# A minibinder against the WH1 domain-containing initiator Rep protein of Lachnospiraceae

Target sequence: MEKVEIQITKGLTEETTEEITLLGHILENADGLKVFSELINHVISENAESILLEKKKLLAILQVEEDDLDEMMKKIIEDIIRSQIEIIEKEHKKTGFKIVSIFEMVTYDPEEGLTIQVTRAVKPYLKNLI

Starting binder, 85 residues: GLYVPPEASEEELRRILERALRERGISPSELRIKGVKKLKDGNVRVIFDTGEGNFIFTFNPKSEKGQKVLEVVIDILRERIRRAQ

Predicted starting complex, target first:
Amino acid sequence: MEKVEIQITKGLTEETTEEITLLGHILENADGLKVFSELINHVISENAESILLEKKKLLAILQVEEDDLDEMMKKIIEDIIRSQIEIIEKEHKKTGFKIVSIFEMVTYDPEEGLTIQVTRAVKPYLKNLI
Amino acid sequence: GLYVPPEASEEELRRILERALRERGISPSELRIKGVKKLKDGNVRVIFDTGEGNFIFTFNPKSEKGQKVLEVVIDILRERIRRAQ
Repeated sequence: MEKVEIQITKGLTEETTEEITLLGHILENADGLKVFSELINHVISENAESILLEKKKLLAILQVEEDDLDEMMKKIIEDIIRSQIEIIEKEHKKTGFKIVSIFEMVTYDPEEGLTIQVTRAVKPYLKNLI
Repeated sequence: GLYVPPEASEEELRRILERALRERGISPSELRIKGVKKLKDGNVRVIFDTGEGNFIFTFNPKSEKGQKVLEVVIDILRERIRRAQ
């Protein structure tokens, strides 16, 4: 399966650019991507490394019935934990790159909801991702 | 919903996407389709100009999942625009 990618290019000067590419099967999971986007928005707005999305919030995001949520979340969790970003920095004829996992931990509790912990090294790049 | 025919030309795909943006209340000054390219592997690459840089999305138009992800990506970009006012 070929990778589907989201790449954001931000030119700071003619000689300095930063390219961020989201990698992973999350890019083939529309429902997962909705949850992913909400998680990233919360990390940014709360300046937090750990986020809980409560069950009510997940139901609203996914617009599904309670009976369908747990099964749907199995696939979503798998795709979220495997999400990575590739960071390519070009500065005055020099090119560096990193690949970083976005999340250190992803857990789902049928009563509480979805808890994640963001990889600390990735936080500075998240506001440019989505 | 939104559907991008796999057999459509790059120009036709561009028009379909521009229409989808207009239907969602997104003006060209807020988000512009900078380019559409059909890749050798059958995937479609769309370059959105967000005003802050390029947002490049590649998806499989022959896949129902790819079509749904495209729609979600456009919704995410719309929400980003709304938050920025």

The target is an initiator Rep protein WH1 domain-containing protein from Lachnospiraceae, or possibly one domain of it. The site combines its N-terminal strand, a helix carrying A30, L33, K34 and S37, and its C-terminal residues, K127 to I130. All structures and outcomes described here are computed, and none has been measured.

At the start, the binder's third strand pairs with the target strand, with backbone hydrogen bonds from binder N54, I56 and T58 to target T9, Q7 and E5, respectively. Between them, binder F55 rests on target I6 and I8, and F57 on target V4 and I6. Binder R45 forms a salt bridge with target E5, and the binder's second helix lays V69, V72 and I76 along the target helix. Changes are always to the binder, and each variant is compared with the parent sequence, the best design up to that point.

## The paired strands and the neighbouring helix

I33V leaves predicted binding about where it was. Neither isoleucine nor the shorter valine keeps up a target contact from this position in the binder's first strand. Binder R80 picks up a hydrogen bond to the backbone of target K127 with no evident benefit, and the parent sequence stays.

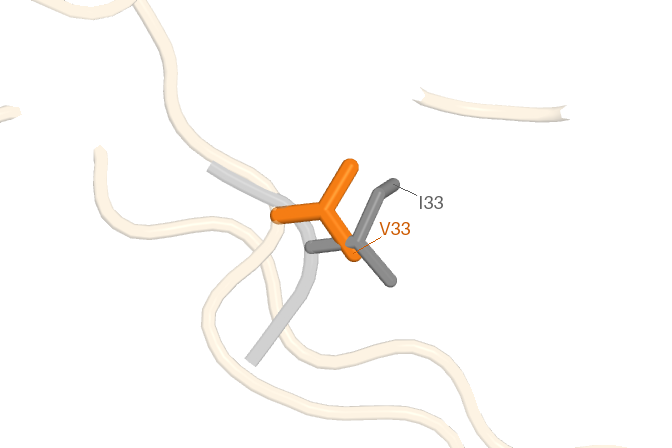
I33V, with the old side chain in gray and the new in orange; target residues, blue in the close-ups, are too distant to appear here. Throughout, dashed lines are the polar contacts of just the one model drawn; some don't hold up in repeat predictions, and the text doesn't count them.

T58L + R78E underperforms in silico. Leucine keeps the backbone bond to target E5, and position 78, on the second helix, has no lasting target contact in either form. However, the salt bridge from binder R45 to target E5 disappears. Leucine may disturb that polar neighbourhood, though the charge reversal at 78 could also contribute.

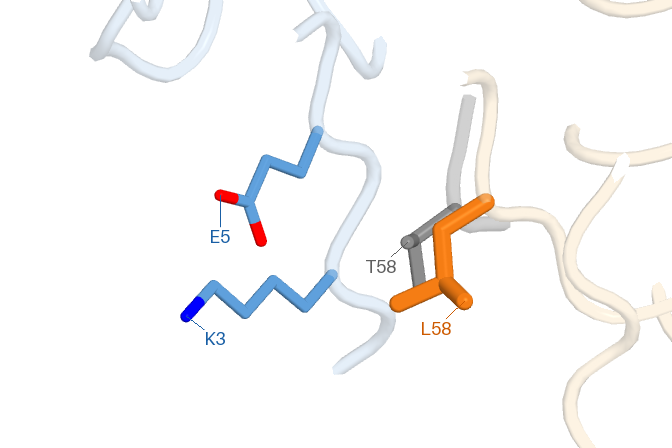
T58L beside target K3 and E5.

N54I + I76L is predicted to impair binding. Leucine meets the same target residues as I76 did: L33, S37 and I130. On the strand, I54 gives up the backbone bond to target T9 and only grazes Q7 to T9, while binder F57 comes off target I6. Looser strand pairing is a plausible cause, but the two changes are not tested separately.

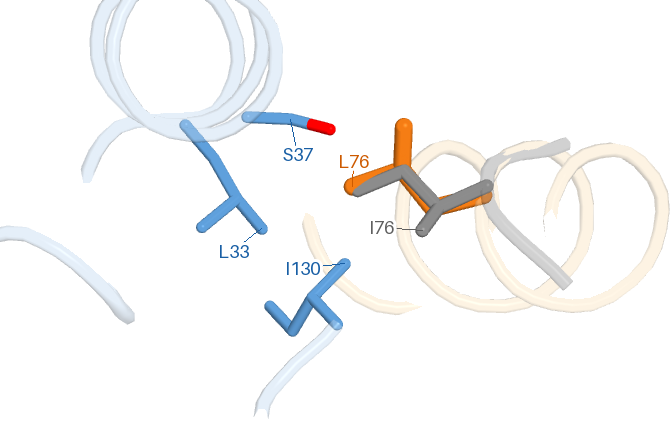
I76L with target L33, S37 and I130.

F55M + R80V gives a predicted loss. In the parent sequence, F55 covers target I6 and I8, while R80 just reaches target I130. The variant cannot be placed reliably, so its contacts are unknown. Trading a rigid ring for a flexible chain could cost packing, and valine lacks arginine's reach and charge.

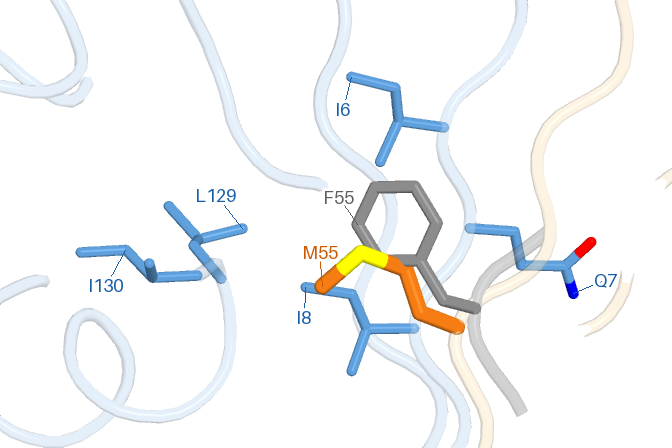
F55M among target I6, Q7, I8, L129 and I130.

With F57Q + K68H, the predicted loss is large. F57 had been lying against target V4 and I6, whereas K68 only brushed target A30. No dependable arrangement emerges for the variant. The likelier cause is a polar amide replacing a ring on a hydrophobic surface, although the histidine cannot be cleared.

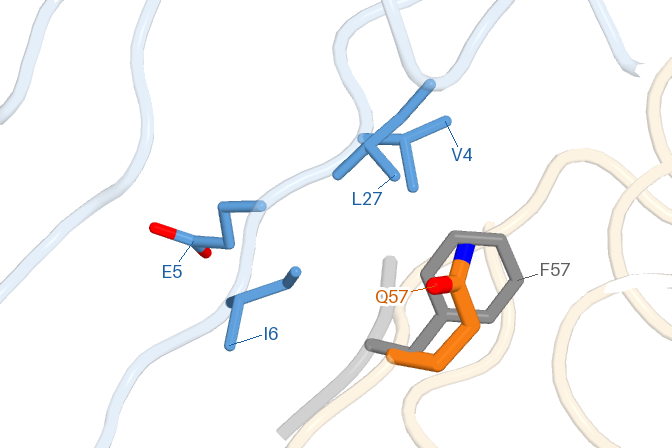
F57Q near target V4, E5, I6 and L27.

I56S alone underperforms in silico. Serine retains the backbone bond to target Q7 but loses isoleucine's packing against it. Binder F57 also leaves target V4, and binder V72 leaves target L33. A β-branched hydrophobic residue favors an extended backbone and can cover glutamine's methylenes, so removing it may loosen the wider interface.

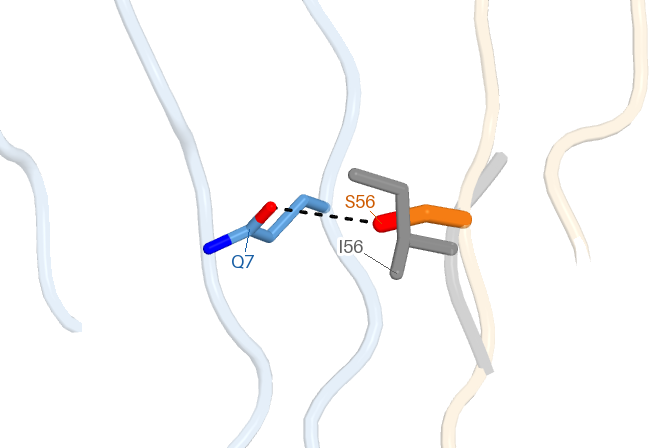
I56S next to target Q7.

T58V + R80L is predicted to impair binding severely. The parent sequence has T58 paired with target E5 and R80 lightly touching target I130, but the variant's placement is too uncertain to compare. Valine is nearly threonine's shape, which points to the missing hydroxyl, the missing arginine or both.

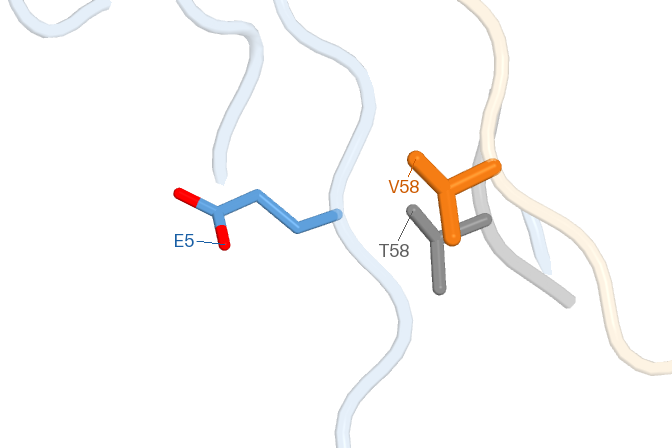
T58V opposite target E5.

I56V + I76M outperforms the parent sequence in silico and replaces it. Valine, still β-branched, keeps both the backbone bond and the packing with target Q7. Methionine sits against target L33, S37 and I130, as isoleucine did. Its flexible chain may fit that largely hydrophobic surface better, but the unchanged contacts do not explain the gain or assign it to either change.

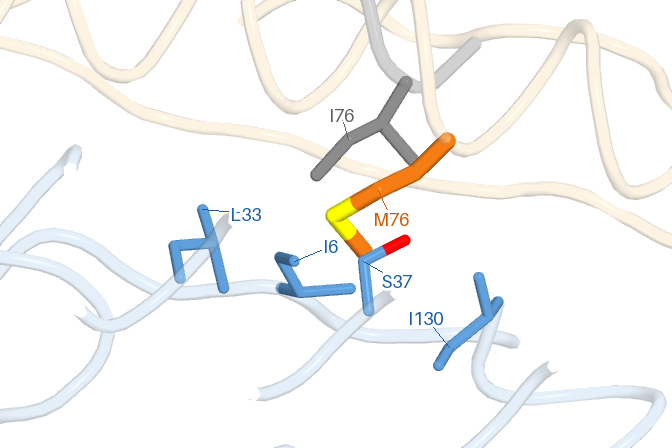
I76M with target I6, L33, S37 and I130.

## The binder's sheet and its alignment with the target strand

F55D brings a large predicted loss. The ring's packing on target I6 and I8 is gone, and aspartate merely skims target T9 and K10. The binder slides two residues along the target strand, so that N54 pairs with target G11 and V56 with target T9. Burying a carboxylate against two isoleucines is costly, which probably drives the slip.

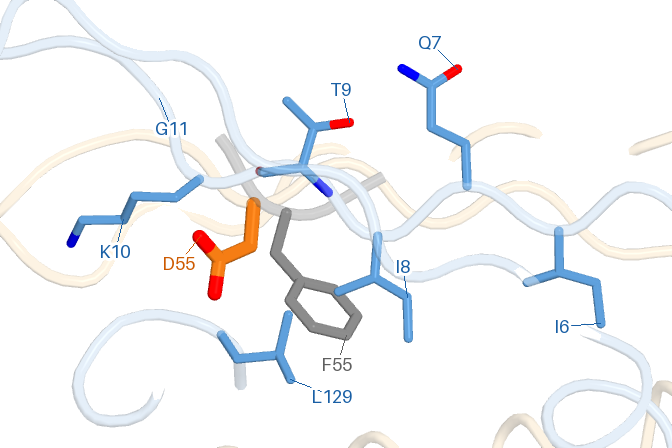
F55D alongside target I6 to G11 and L129.

F48W + I81V brings a predicted gain, and both changes are carried forward. Position 48 is in the binder's second strand and 81 in its second helix, and neither holds a target contact before or after. Binder F57 even loses its packing on target I6. The contacts do not account for this result; an effect on the binder's own fold is possible.

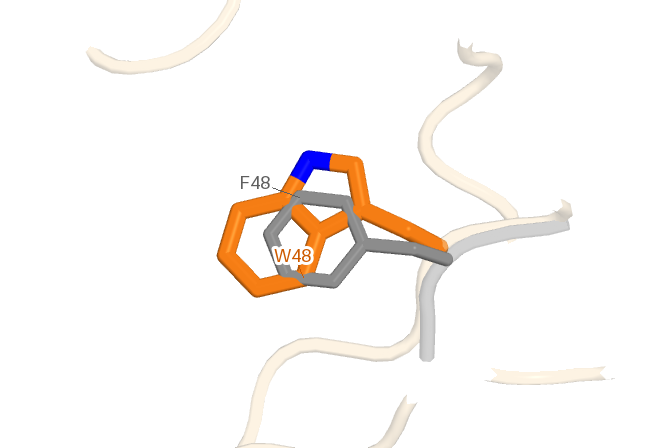
F48W, with no target residue near enough to show.

G53S is predicted to improve binding and joins the parent sequence. Glycine only grazed target T9, and serine makes similarly light contact with target I6, Q7, I8 and N128. The larger difference is in the register, meaning which residues face each other across the paired strands. It moves two residues toward the target's N-terminus, so binder N54, V56 and T58 now pair with target Q7, E5 and K3.

A two-residue shift keeps each side chain on the same face of the sheet. Binder F55 trades target I8 for V4, and F57 lies on target E2 and V4. Binder R45 loses its salt bridge, which is evidently dispensable in this arrangement. A side chain at 53 may favor the shift by stiffening the strand and starting to occupy the surface F55 leaves.

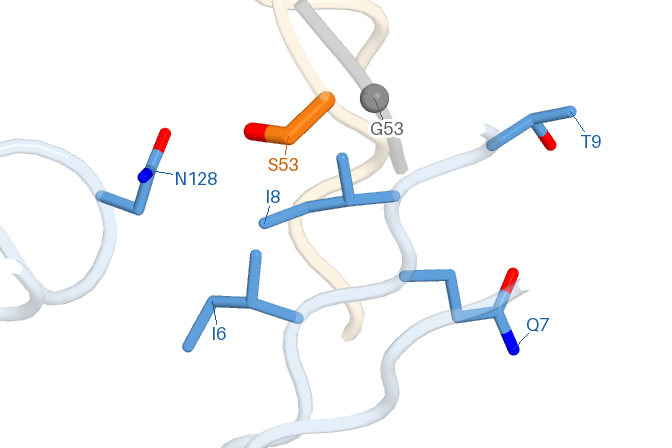
G53S with target I6, Q7, I8, T9 and N128.

F55W + F57E underperforms by a wide margin in silico. The strand returns to its original register, and position 55 moves from target V4 to target I6, I8, L129 and I130. Glutamate at 57 loses the ring's packing on target E2 and V4 and hardly reaches target E5. An acid near these target glutamates is probably unwelcome, in keeping with the earlier loss when 57 became polar, though tryptophan's bulk may matter too.

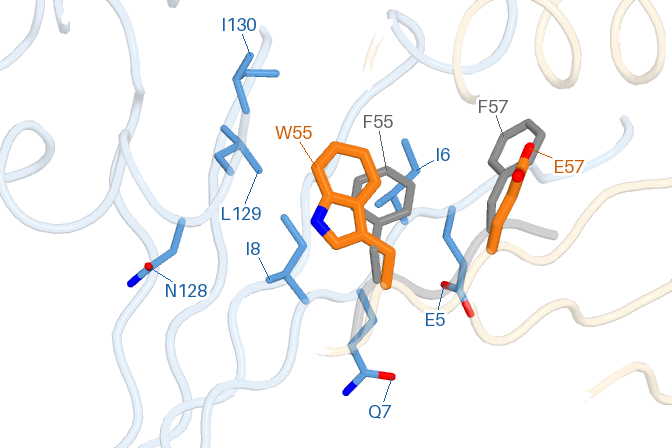
F55W + F57E beside target E5 to I8 and N128 to I130.

For F55K + V56F, predicted binding falls sharply. Position 55 leaves target V4, and the lysine lies along target I8 and I130, hydrogen bonding to the I130 backbone. Phenylalanine at 56 pairs with and rests on target Q7, where valine paired with E5 and covered both. The original register is back, along with binder R45's salt bridge. These polar contacts apparently cannot offset losing the ring at 55, the β-branching at 56, or both.

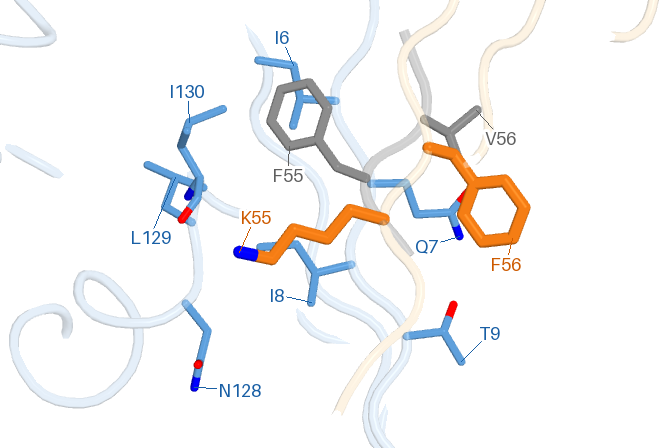
F55K + V56F near target I6 to T9 and N128 to I130.

## The target's C-terminus and the adjoining strand

T58Q + R80M produces a large predicted loss. In the current parent sequence, T58 pairs with target K3, while R80 hydrogen bonds to the backbone of target N128 and leans on N128 and I130. The variant has no trustworthy placement. Methionine can mimic arginine's aliphatic stem but not its hydrogen bonding, and glutamine favors a strand less than threonine does, so either could be responsible.

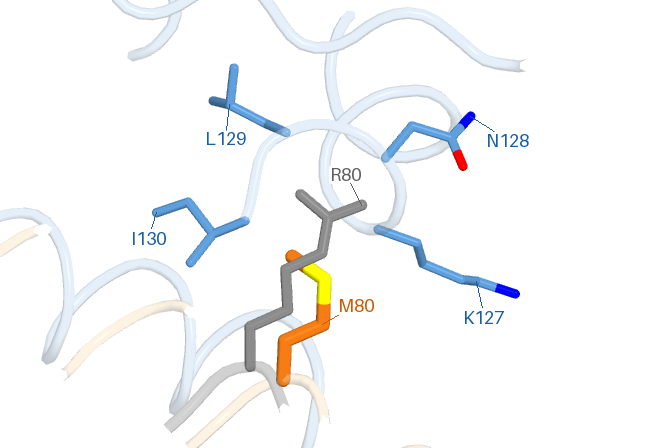
R80M with target K127, N128, L129 and I130.

R80N by itself is predicted to impair binding strongly. Asparagine still touches target I130 and hydrogen bonds to the backbone of K127 and I130, but the contacts with target N128 are lost. The strand also reverts, with binder N54 back on target T9 and binder F55 on target I8. Hydrogen bonding alone therefore seems insufficient. Arginine's length and positive charge may suit the carbonyls at the end of the target's last helix and help hold the shifted register.

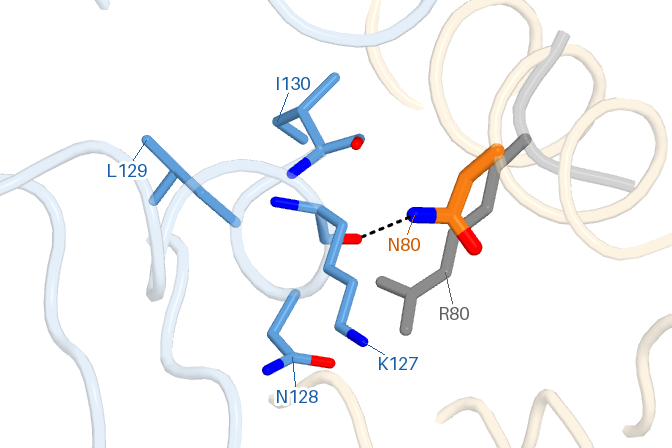
R80N beside target K127 to I130.

S53V + V56I outperforms the parent sequence in silico, and both changes are kept. Where serine made only glancing contact, V53 packs against target I6, I8 and N128 and makes a backbone hydrogen bond to T9. Next door, binder E52 gains backbone pairing with target T9 and K10. Isoleucine, the starting residue at 56, keeps valine's bond to target E5 and its packing on E5 and Q7. The new contacts suggest that filling the hydrophobic patch and lengthening the pairing matter most, but neither change is isolated.

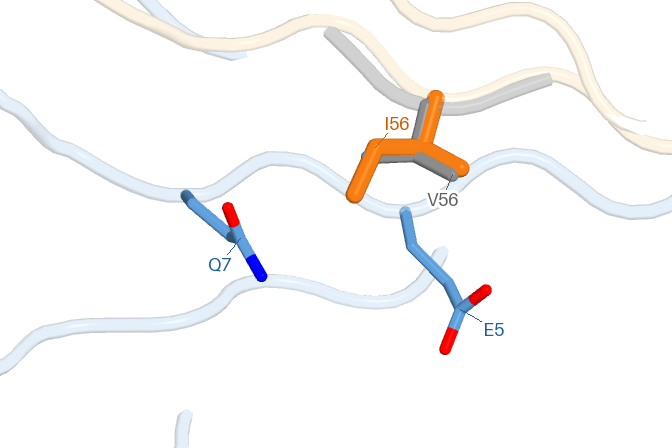
V56I against target E5 and Q7.

## The whole interface

That variant is the best overall, with a large predicted gain over the start, from which it differs by F48W + G53V + I76M + I81V. Its interface is modelled with confidence.

Final binder sequence: GLYVPPEASEEELRRILERALRERGISPSELRIKGVKKLKDGNVRVIWDTGEVNFIFTFNPKSEKGQKVLEVVIDMLRERVRRAQ

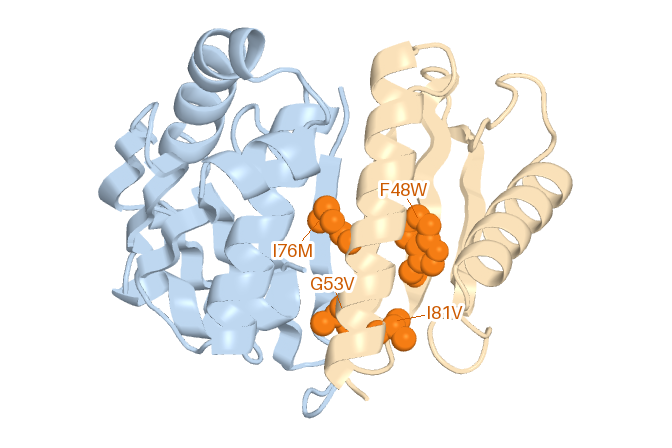
The final complex, with the target in pale blue, the binder in pale orange and side chains that differ from the start as orange spheres.

The predictions favor a binder strand, from E52 to T58, paired along target K10 to K3. One face should be hydrophobic, with valine at 53 against target I6 and I8 and phenylalanines at 55 and 57 around target V4. On the other face, they favor isoleucine or valine at 56, over target E5 and Q7, flanked by N54, which hydrogen bonds to target Q7, and T58. Binder F59 and N60 continue the contact to target E2.

On the binder's helix, the favored pattern is hydrophobic side chains followed by long, positive ones. V69 and V72 cover the surface around target A30, and M76 meets target L33, S37 and I130. Binder R80 hydrogen bonds to the target's C-terminal backbone, and R83 reaches target N41, I44 and I130. Positions 69, 72 and 83 are never varied, so their support is structural only.

The predictions argue most directly against aspartate at 55, serine at 56 and asparagine at 80, each tested alone. Evidence from paired changes also cautions against polar residues at 57, other replacements for F55 or R80, and giving up N54 or T58.